# Reshaping a minibinder against dihydrofolate reductase

This site on dihydrofolate reductase from Mycoplasmatota posed a mixed chemical problem. Its strands displayed aliphatic and aromatic side chains, while the neighbouring loops exposed polar backbone groups. A binder had to cover the greasy surface without leaving buried polar atoms short of partners.

Target sequence: MIHAIWAMDINWMIGKDNILPWHYKEDLQYFKQMTKDKTVLMGEATYRSLKSYYKEKPLPFGKMFVANLIDTVYSDAECVTDVISFIKSYTDELWVIGGKIIYNLTLPYVDYLHITHVLNYHEGNVYFTPFKLSTYQLVEKKVLPGLIFATYKK

Starting minibinder, 80 residues: MAEELAKKSEKQLKKVIKVANKAPNSKKVKENARELLKIVREFLKVIKADPKLYRKYSEEPKGPKPDLVEIIAEMLISDN

Every structure and outcome here reflects how a prediction model saw the interface, and none was measured in a laboratory. Each mutant was compared with the parent sequence, meaning the best design up to that point.

## p.Lys14Gln

Carrying p.Lys14Gln, the binder was predicted to attach about as firmly as before. In helix 1, Lys14 had rested against target Tyr121. Glutamine kept that contact and added a hydrogen bond to the tyrosine, as did binder Glu10. These bonds may only have replaced bonds to water, and the parent sequence was retained.

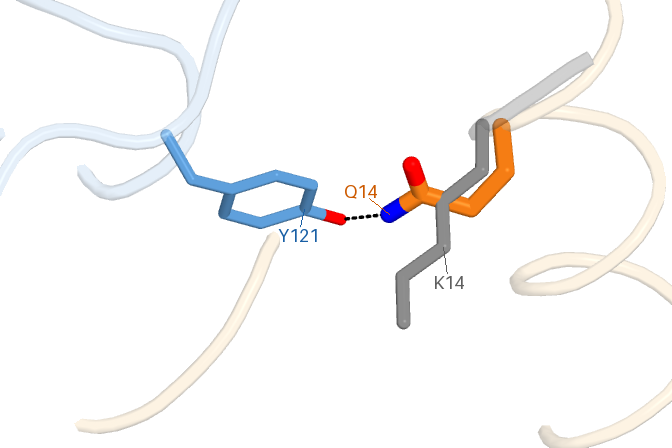
The p.Lys14Gln replacement beside target Tyr121, with the old side chain gray, the new one orange and target residues blue. Each close-up shows one of several predicted models, with close polar atoms joined by dashes; the text goes by what most predictions agree on, which may be fewer bonds.

## p.Lys14Arg/p.Asn21Gln/p.Asn25His

Owing to p.Lys14Arg/p.Asn21Gln/p.Asn25His, the modelled complex strengthened greatly. Arg14 still lay against target Tyr121. Further along helix 1, Asn21 had hydrogen-bonded to the backbone of target Gly146, whereas Gln21 reached that of target Leu119, and Gly146 now paired with the backbone of binder Ala20. In the following loop, Asn25 had only grazed target Val143, but His25 packed against it and bonded to its backbone.

Binder Leu13 and Leu68 lost contact with target Ile10. This mutant alone could not apportion the credit, and all three replacements entered the parent sequence.

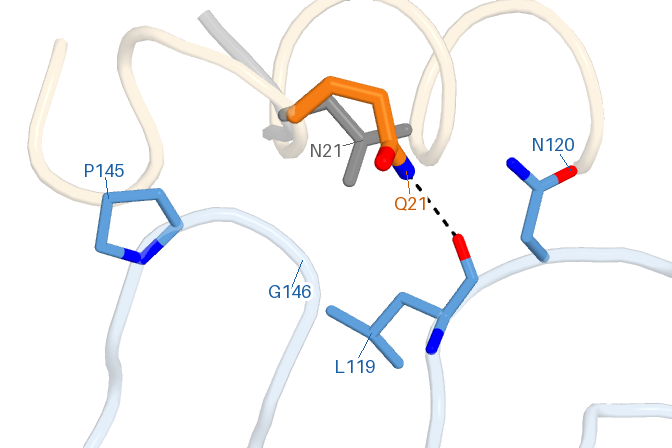
The p.Asn21Gln replacement among target Leu119, Asn120, Pro145 and Gly146.

## p.His25Ile/p.Ile72Leu/p.Ser78Glu

Much weaker binding was computed for p.His25Ile/p.Ile72Leu/p.Ser78Glu. In the parent sequence, His25 had held target Val143, while in helix 4 Ile72 had touched target Leu119 and Ser78 had bonded to target Lys141. The mutant could not be placed reliably on the target, so no new contacts were available to explain the loss. All three were dropped.

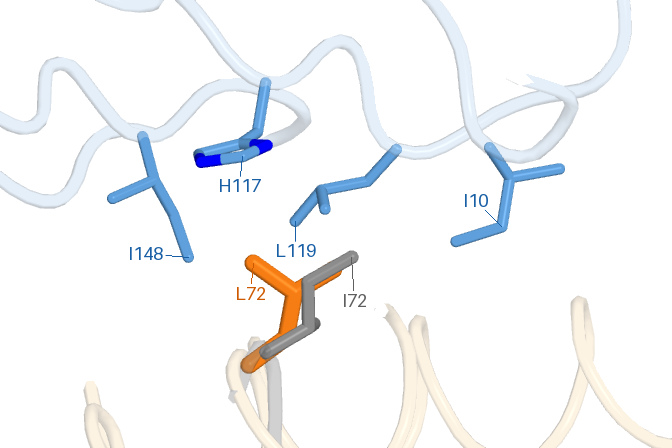
The p.Ile72Leu replacement with target Ile10, His117, Leu119 and Ile148.

## p.Met75Trp

The p.Met75Trp variant was expected to bind far worse. From helix 4, Met75 had nestled among target Leu138, Lys141 and Ile148. Tryptophan also reached target His117 and Ala150, but binder Leu68, Ile71 and Leu76 lost their respective contacts with target Met8, Ser134 and Ile148. The rigid indole probably kept the helix from seating, and methionine stayed.

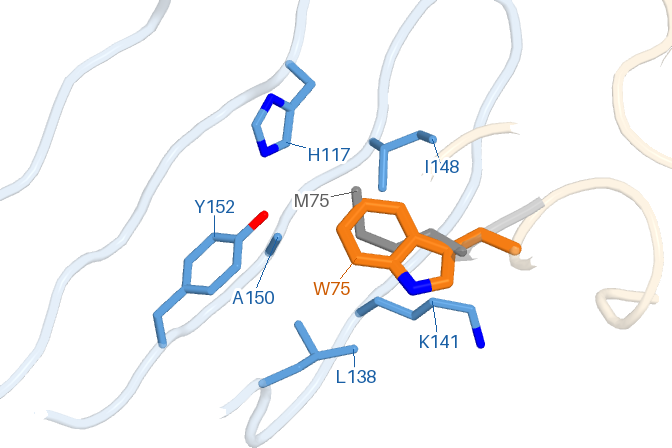
The p.Met75Trp replacement among target His117, Leu138, Lys141, Ile148, Ala150 and Tyr152.

## p.Glu60Ala

Predicted affinity with p.Glu60Ala improved over the parent sequence. Glu60, in a binder loop, had no stable partner, and alanine merely brushed target Pro130. Nearby, however, binder Gly63 gained a backbone hydrogen bond with target Asn11, and Lys65 settled against target Pro130, although helix 4 lost contacts with target Met8 and Ser134. Removing the carboxylate may have let the loop lie closer. Ala60 was carried forward.

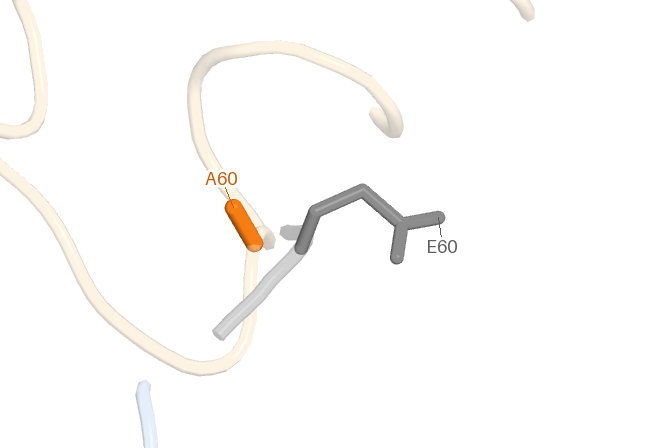
The p.Glu60Ala replacement, with no target residue near enough to draw.

## p.Gln21Asn

Carrying p.Gln21Asn, the binder was predicted to attach far less firmly. The shorter amide left the backbone of target Leu119 and returned to that of target Gly146. Binder Ala20 and His25 lost their bonds to the target backbone, and Lys62 came off target Tyr127. This reversal isolated position 21 and suggested that asparagine competed with Ala20 for target Gly146, shifting the pose. Gln21 stayed.

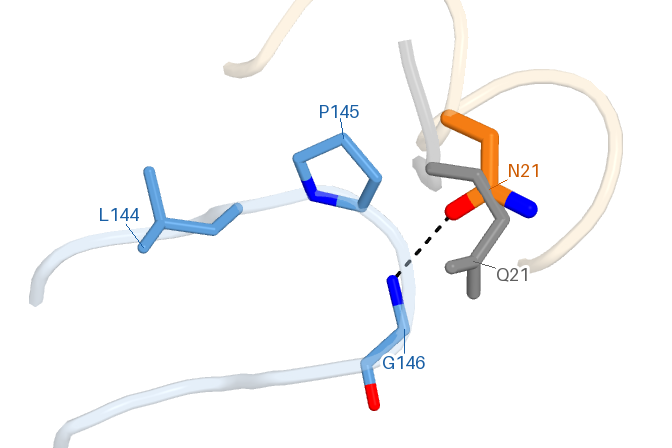
The p.Gln21Asn replacement near target Leu144, Pro145 and Gly146, with the old binder laid onto the new pose.

## p.Gly63Tyr

With p.Gly63Tyr, the modelled complex weakened. The loop glycine had paired backbone to backbone with target Asn11, which tyrosine scarcely reached. Neighbouring contacts were reshuffled: binder Pro64 moved from target Ile10 to Tyr121, and Lys62 and Lys65 left target Tyr127 and Pro130. New packing by binder Leu13 and Leu68 did not compensate. Glycine probably allowed a conformation that tyrosine disfavored, and it was kept.

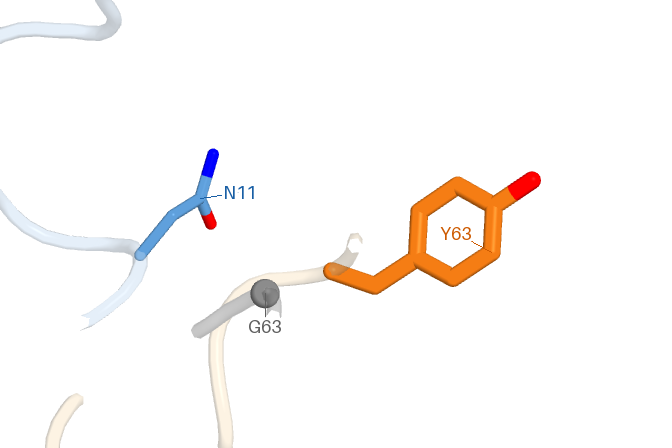
The p.Gly63Tyr replacement beside target Asn11.

## p.Lys62Ile

Essentially unaltered binding was computed for p.Lys62Ile. Both side chains leaned from the binder loop onto target Tyr127, suggesting that this contact used hydrocarbon surface and had little need of charge. The parent sequence stood.

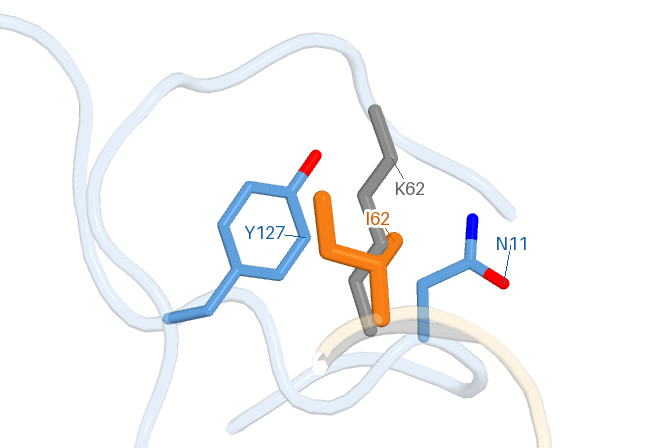
The p.Lys62Ile replacement with target Asn11 and Tyr127.

## p.Asn80Gln

The p.Asn80Gln variant was expected to bind about equally well. The binder's terminal residue lost its backbone hydrogen bond to target Lys141, as did Met75. Such bonds to a flexible lysine were perhaps worth little. The replacement was not adopted.

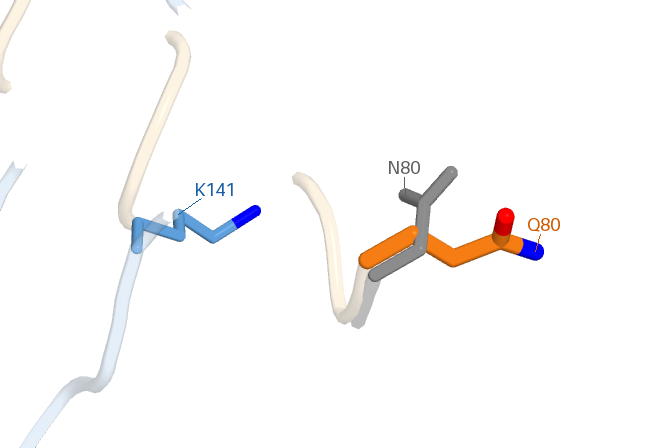
The p.Asn80Gln replacement beside target Lys141.

## p.Leu68Ser

Predicted affinity with p.Leu68Ser rose above that of the parent sequence. Leu68, in helix 4, had lain against target Trp12, and serine preserved that contact while adding a hydrogen bond. Binder Ile72, Met75 and Asp79 gained contacts with target His117, Ala150 and Val143, respectively, while Met75 and Ser78 lost backbone bonds to target Lys141. The small hydroxyl side chain may have both partnered the tryptophan and let the helix settle. Ser68 joined the parent sequence.

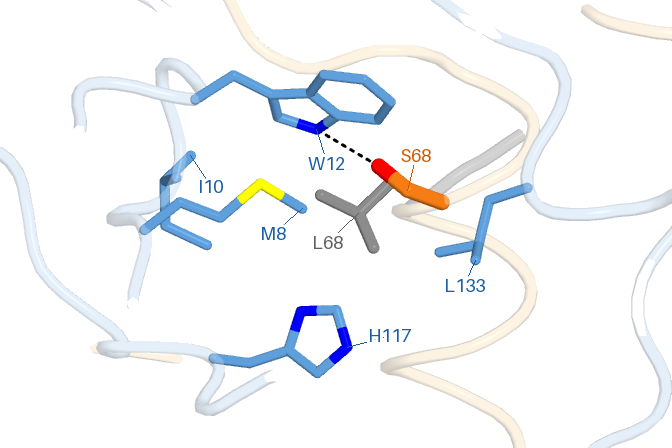
The p.Leu68Ser replacement among target Met8, Ile10, Trp12, His117 and Leu133.

## p.Glu10Arg

Carrying p.Glu10Arg, the binder was predicted to attach with similar firmness. Glu10 in helix 1 had only skimmed target Tyr121, and arginine found no lasting partner. Binder Ile72 lost contact with target Leu119 at no evident cost. Glu10 remained.

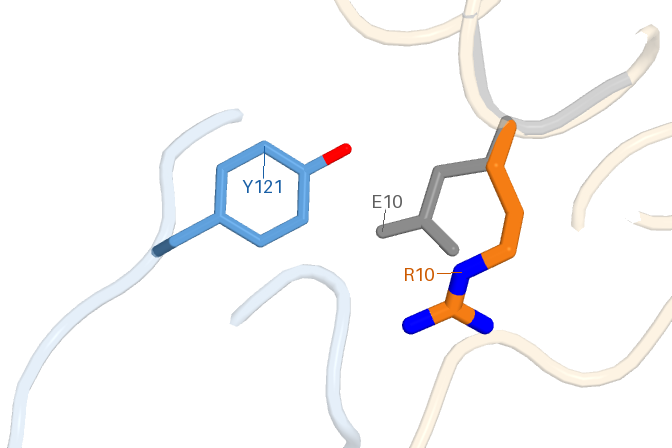
The p.Glu10Arg replacement near target Tyr121.

## p.Asp67Glu

With p.Asp67Glu, the modelled complex held much as before. Either acid in helix 4 rested on target Ser134, so the extra methylene brought no new partner. The parent sequence was unchanged.

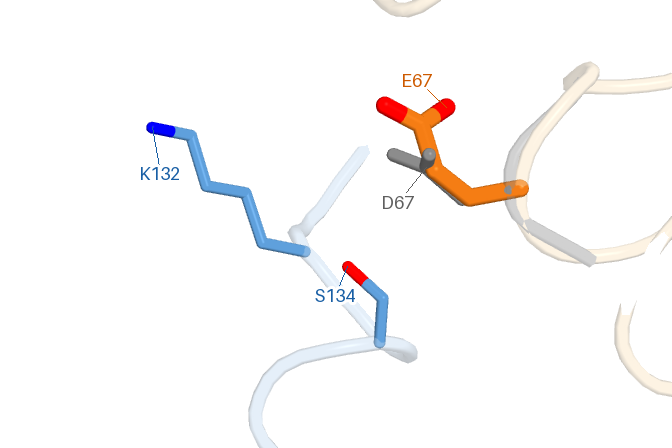
The p.Asp67Glu replacement with target Lys132 and Ser134.

## p.Gln21Leu

Comparable binding was computed for p.Gln21Leu. Leucine gave up the hydrogen bond to target Leu119 and made only glancing contacts with the surrounding target loops. That bond therefore seemed dispensable, and glutamine's advantage over asparagine more likely came from leaving target Gly146 free. Gln21 was retained.

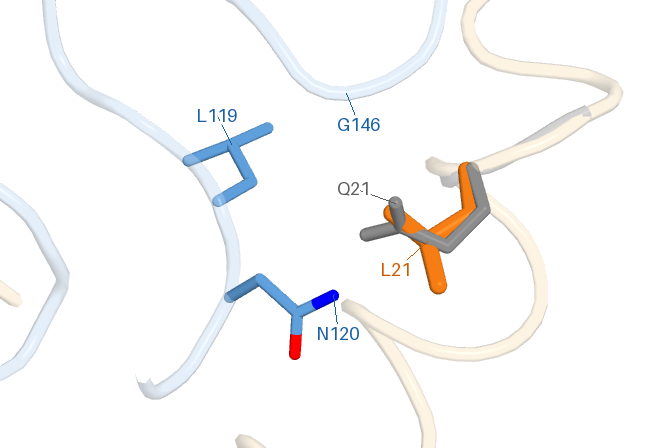
The p.Gln21Leu replacement near target Leu119, Asn120 and Gly146.

## p.Glu59Val/p.Asp67Tyr/p.Asp79Trp

The p.Glu59Val/p.Asp67Tyr/p.Asp79Trp variant was expected to bind worse. Binder loop position 59 remained at the fringe of target Pro130. Tyr67 kept the contact with target Ser134, added target Trp12 and Leu133, and bonded to the backbone of target Phe131. In the binder's tail, however, Trp79 lost aspartate's contact with target Val143, and Ile72 also left target His117. No single replacement could be blamed, and none was kept.

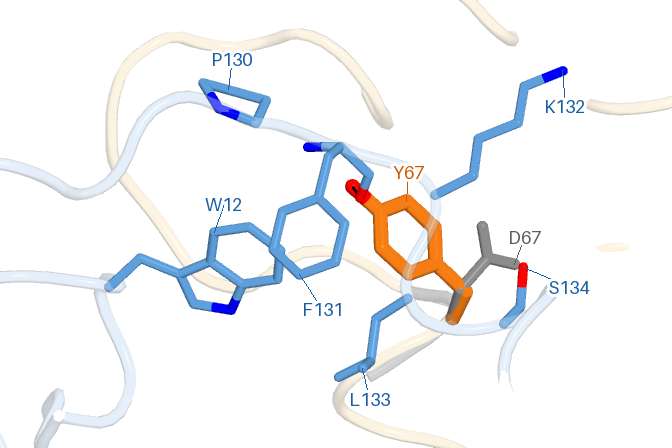
The p.Asp67Tyr replacement with target Trp12 and Pro130 through Ser134.

## p.Ala20Leu

Predicted affinity with p.Ala20Leu declined from the parent sequence. Leucine reached from helix 1 to target Leu119, but the backbone pairing with target Gly146 disappeared. Binder Gln21 lost its hydrogen bond, and Ile17 and Pro24 left target Tyr121 and Val143. The added bulk probably displaced helix 1, outweighing contacts gained by helix 4. Alanine stayed.

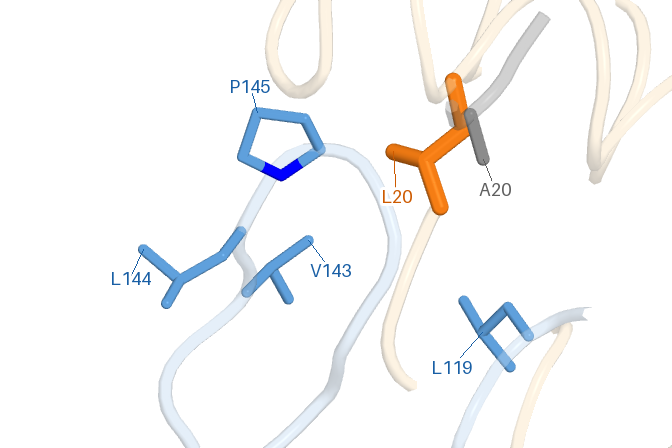
The p.Ala20Leu replacement among target Leu119, Val143, Leu144 and Pro145.

## p.Glu10Lys

Carrying p.Glu10Lys, the binder was predicted to attach about as firmly as the parent sequence. Like arginine, lysine traded a faint contact with target Tyr121 for no steady partner, suggesting that charge mattered little here. It was not adopted.

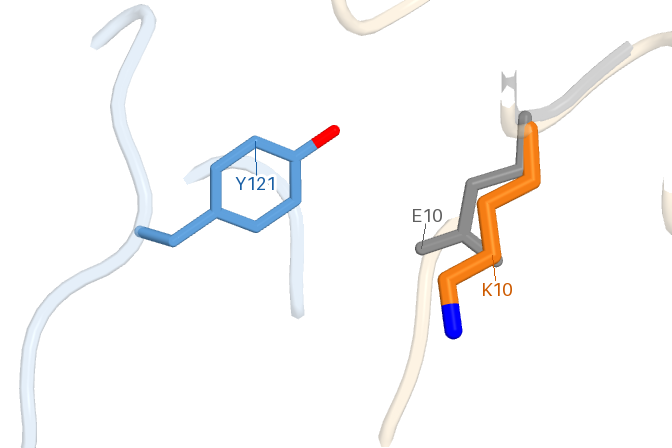
The p.Glu10Lys replacement near target Tyr121.

## The resulting design and the target's preferences

The best design carried p.Lys14Arg/p.Asn21Gln/p.Asn25His/p.Glu60Ala/p.Leu68Ser. It was predicted to bind far better than the start, with a confidently modelled interface.

Final sequence: MAEELAKKSEKQLRKVIKVAQKAPHSKKVKENARELLKIVREFLKVIKADPKLYRKYSEAPKGPKPDSVEIIAEMLISDN

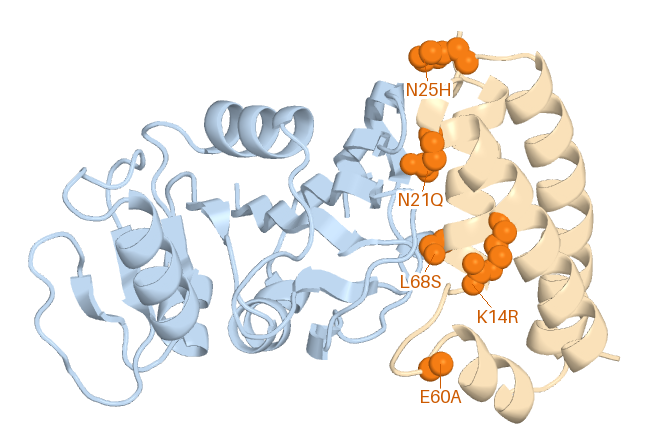
The final complex, with the target pale blue, the binder pale orange and side chains differing from the start as orange spheres.

The predictions favored a hydrophobic face of binder Ile17, Ile71, Ile72, Met75 and Leu76 over target Leu119, Leu133, Leu138 and Ile148. Flexible methionine suited position 75 far better than tryptophan, and small, polar serine suited position 68 beside target Trp12.

Around that face, they favored access to the target's backbone: a small alanine at binder position 20 for target Gly146, and glycine at 63 for target Asn11, with alanine preferred to glutamate at 60. Position 21 accepted glutamine or leucine. His25 engaged target Val143, although its contribution was never isolated. Binder positions 10, 14, 62, 67 and 80 tolerated the single replacements tried. The choices to avoid, by these predictions, were asparagine at 21 and added bulk at 20, 63 or 75.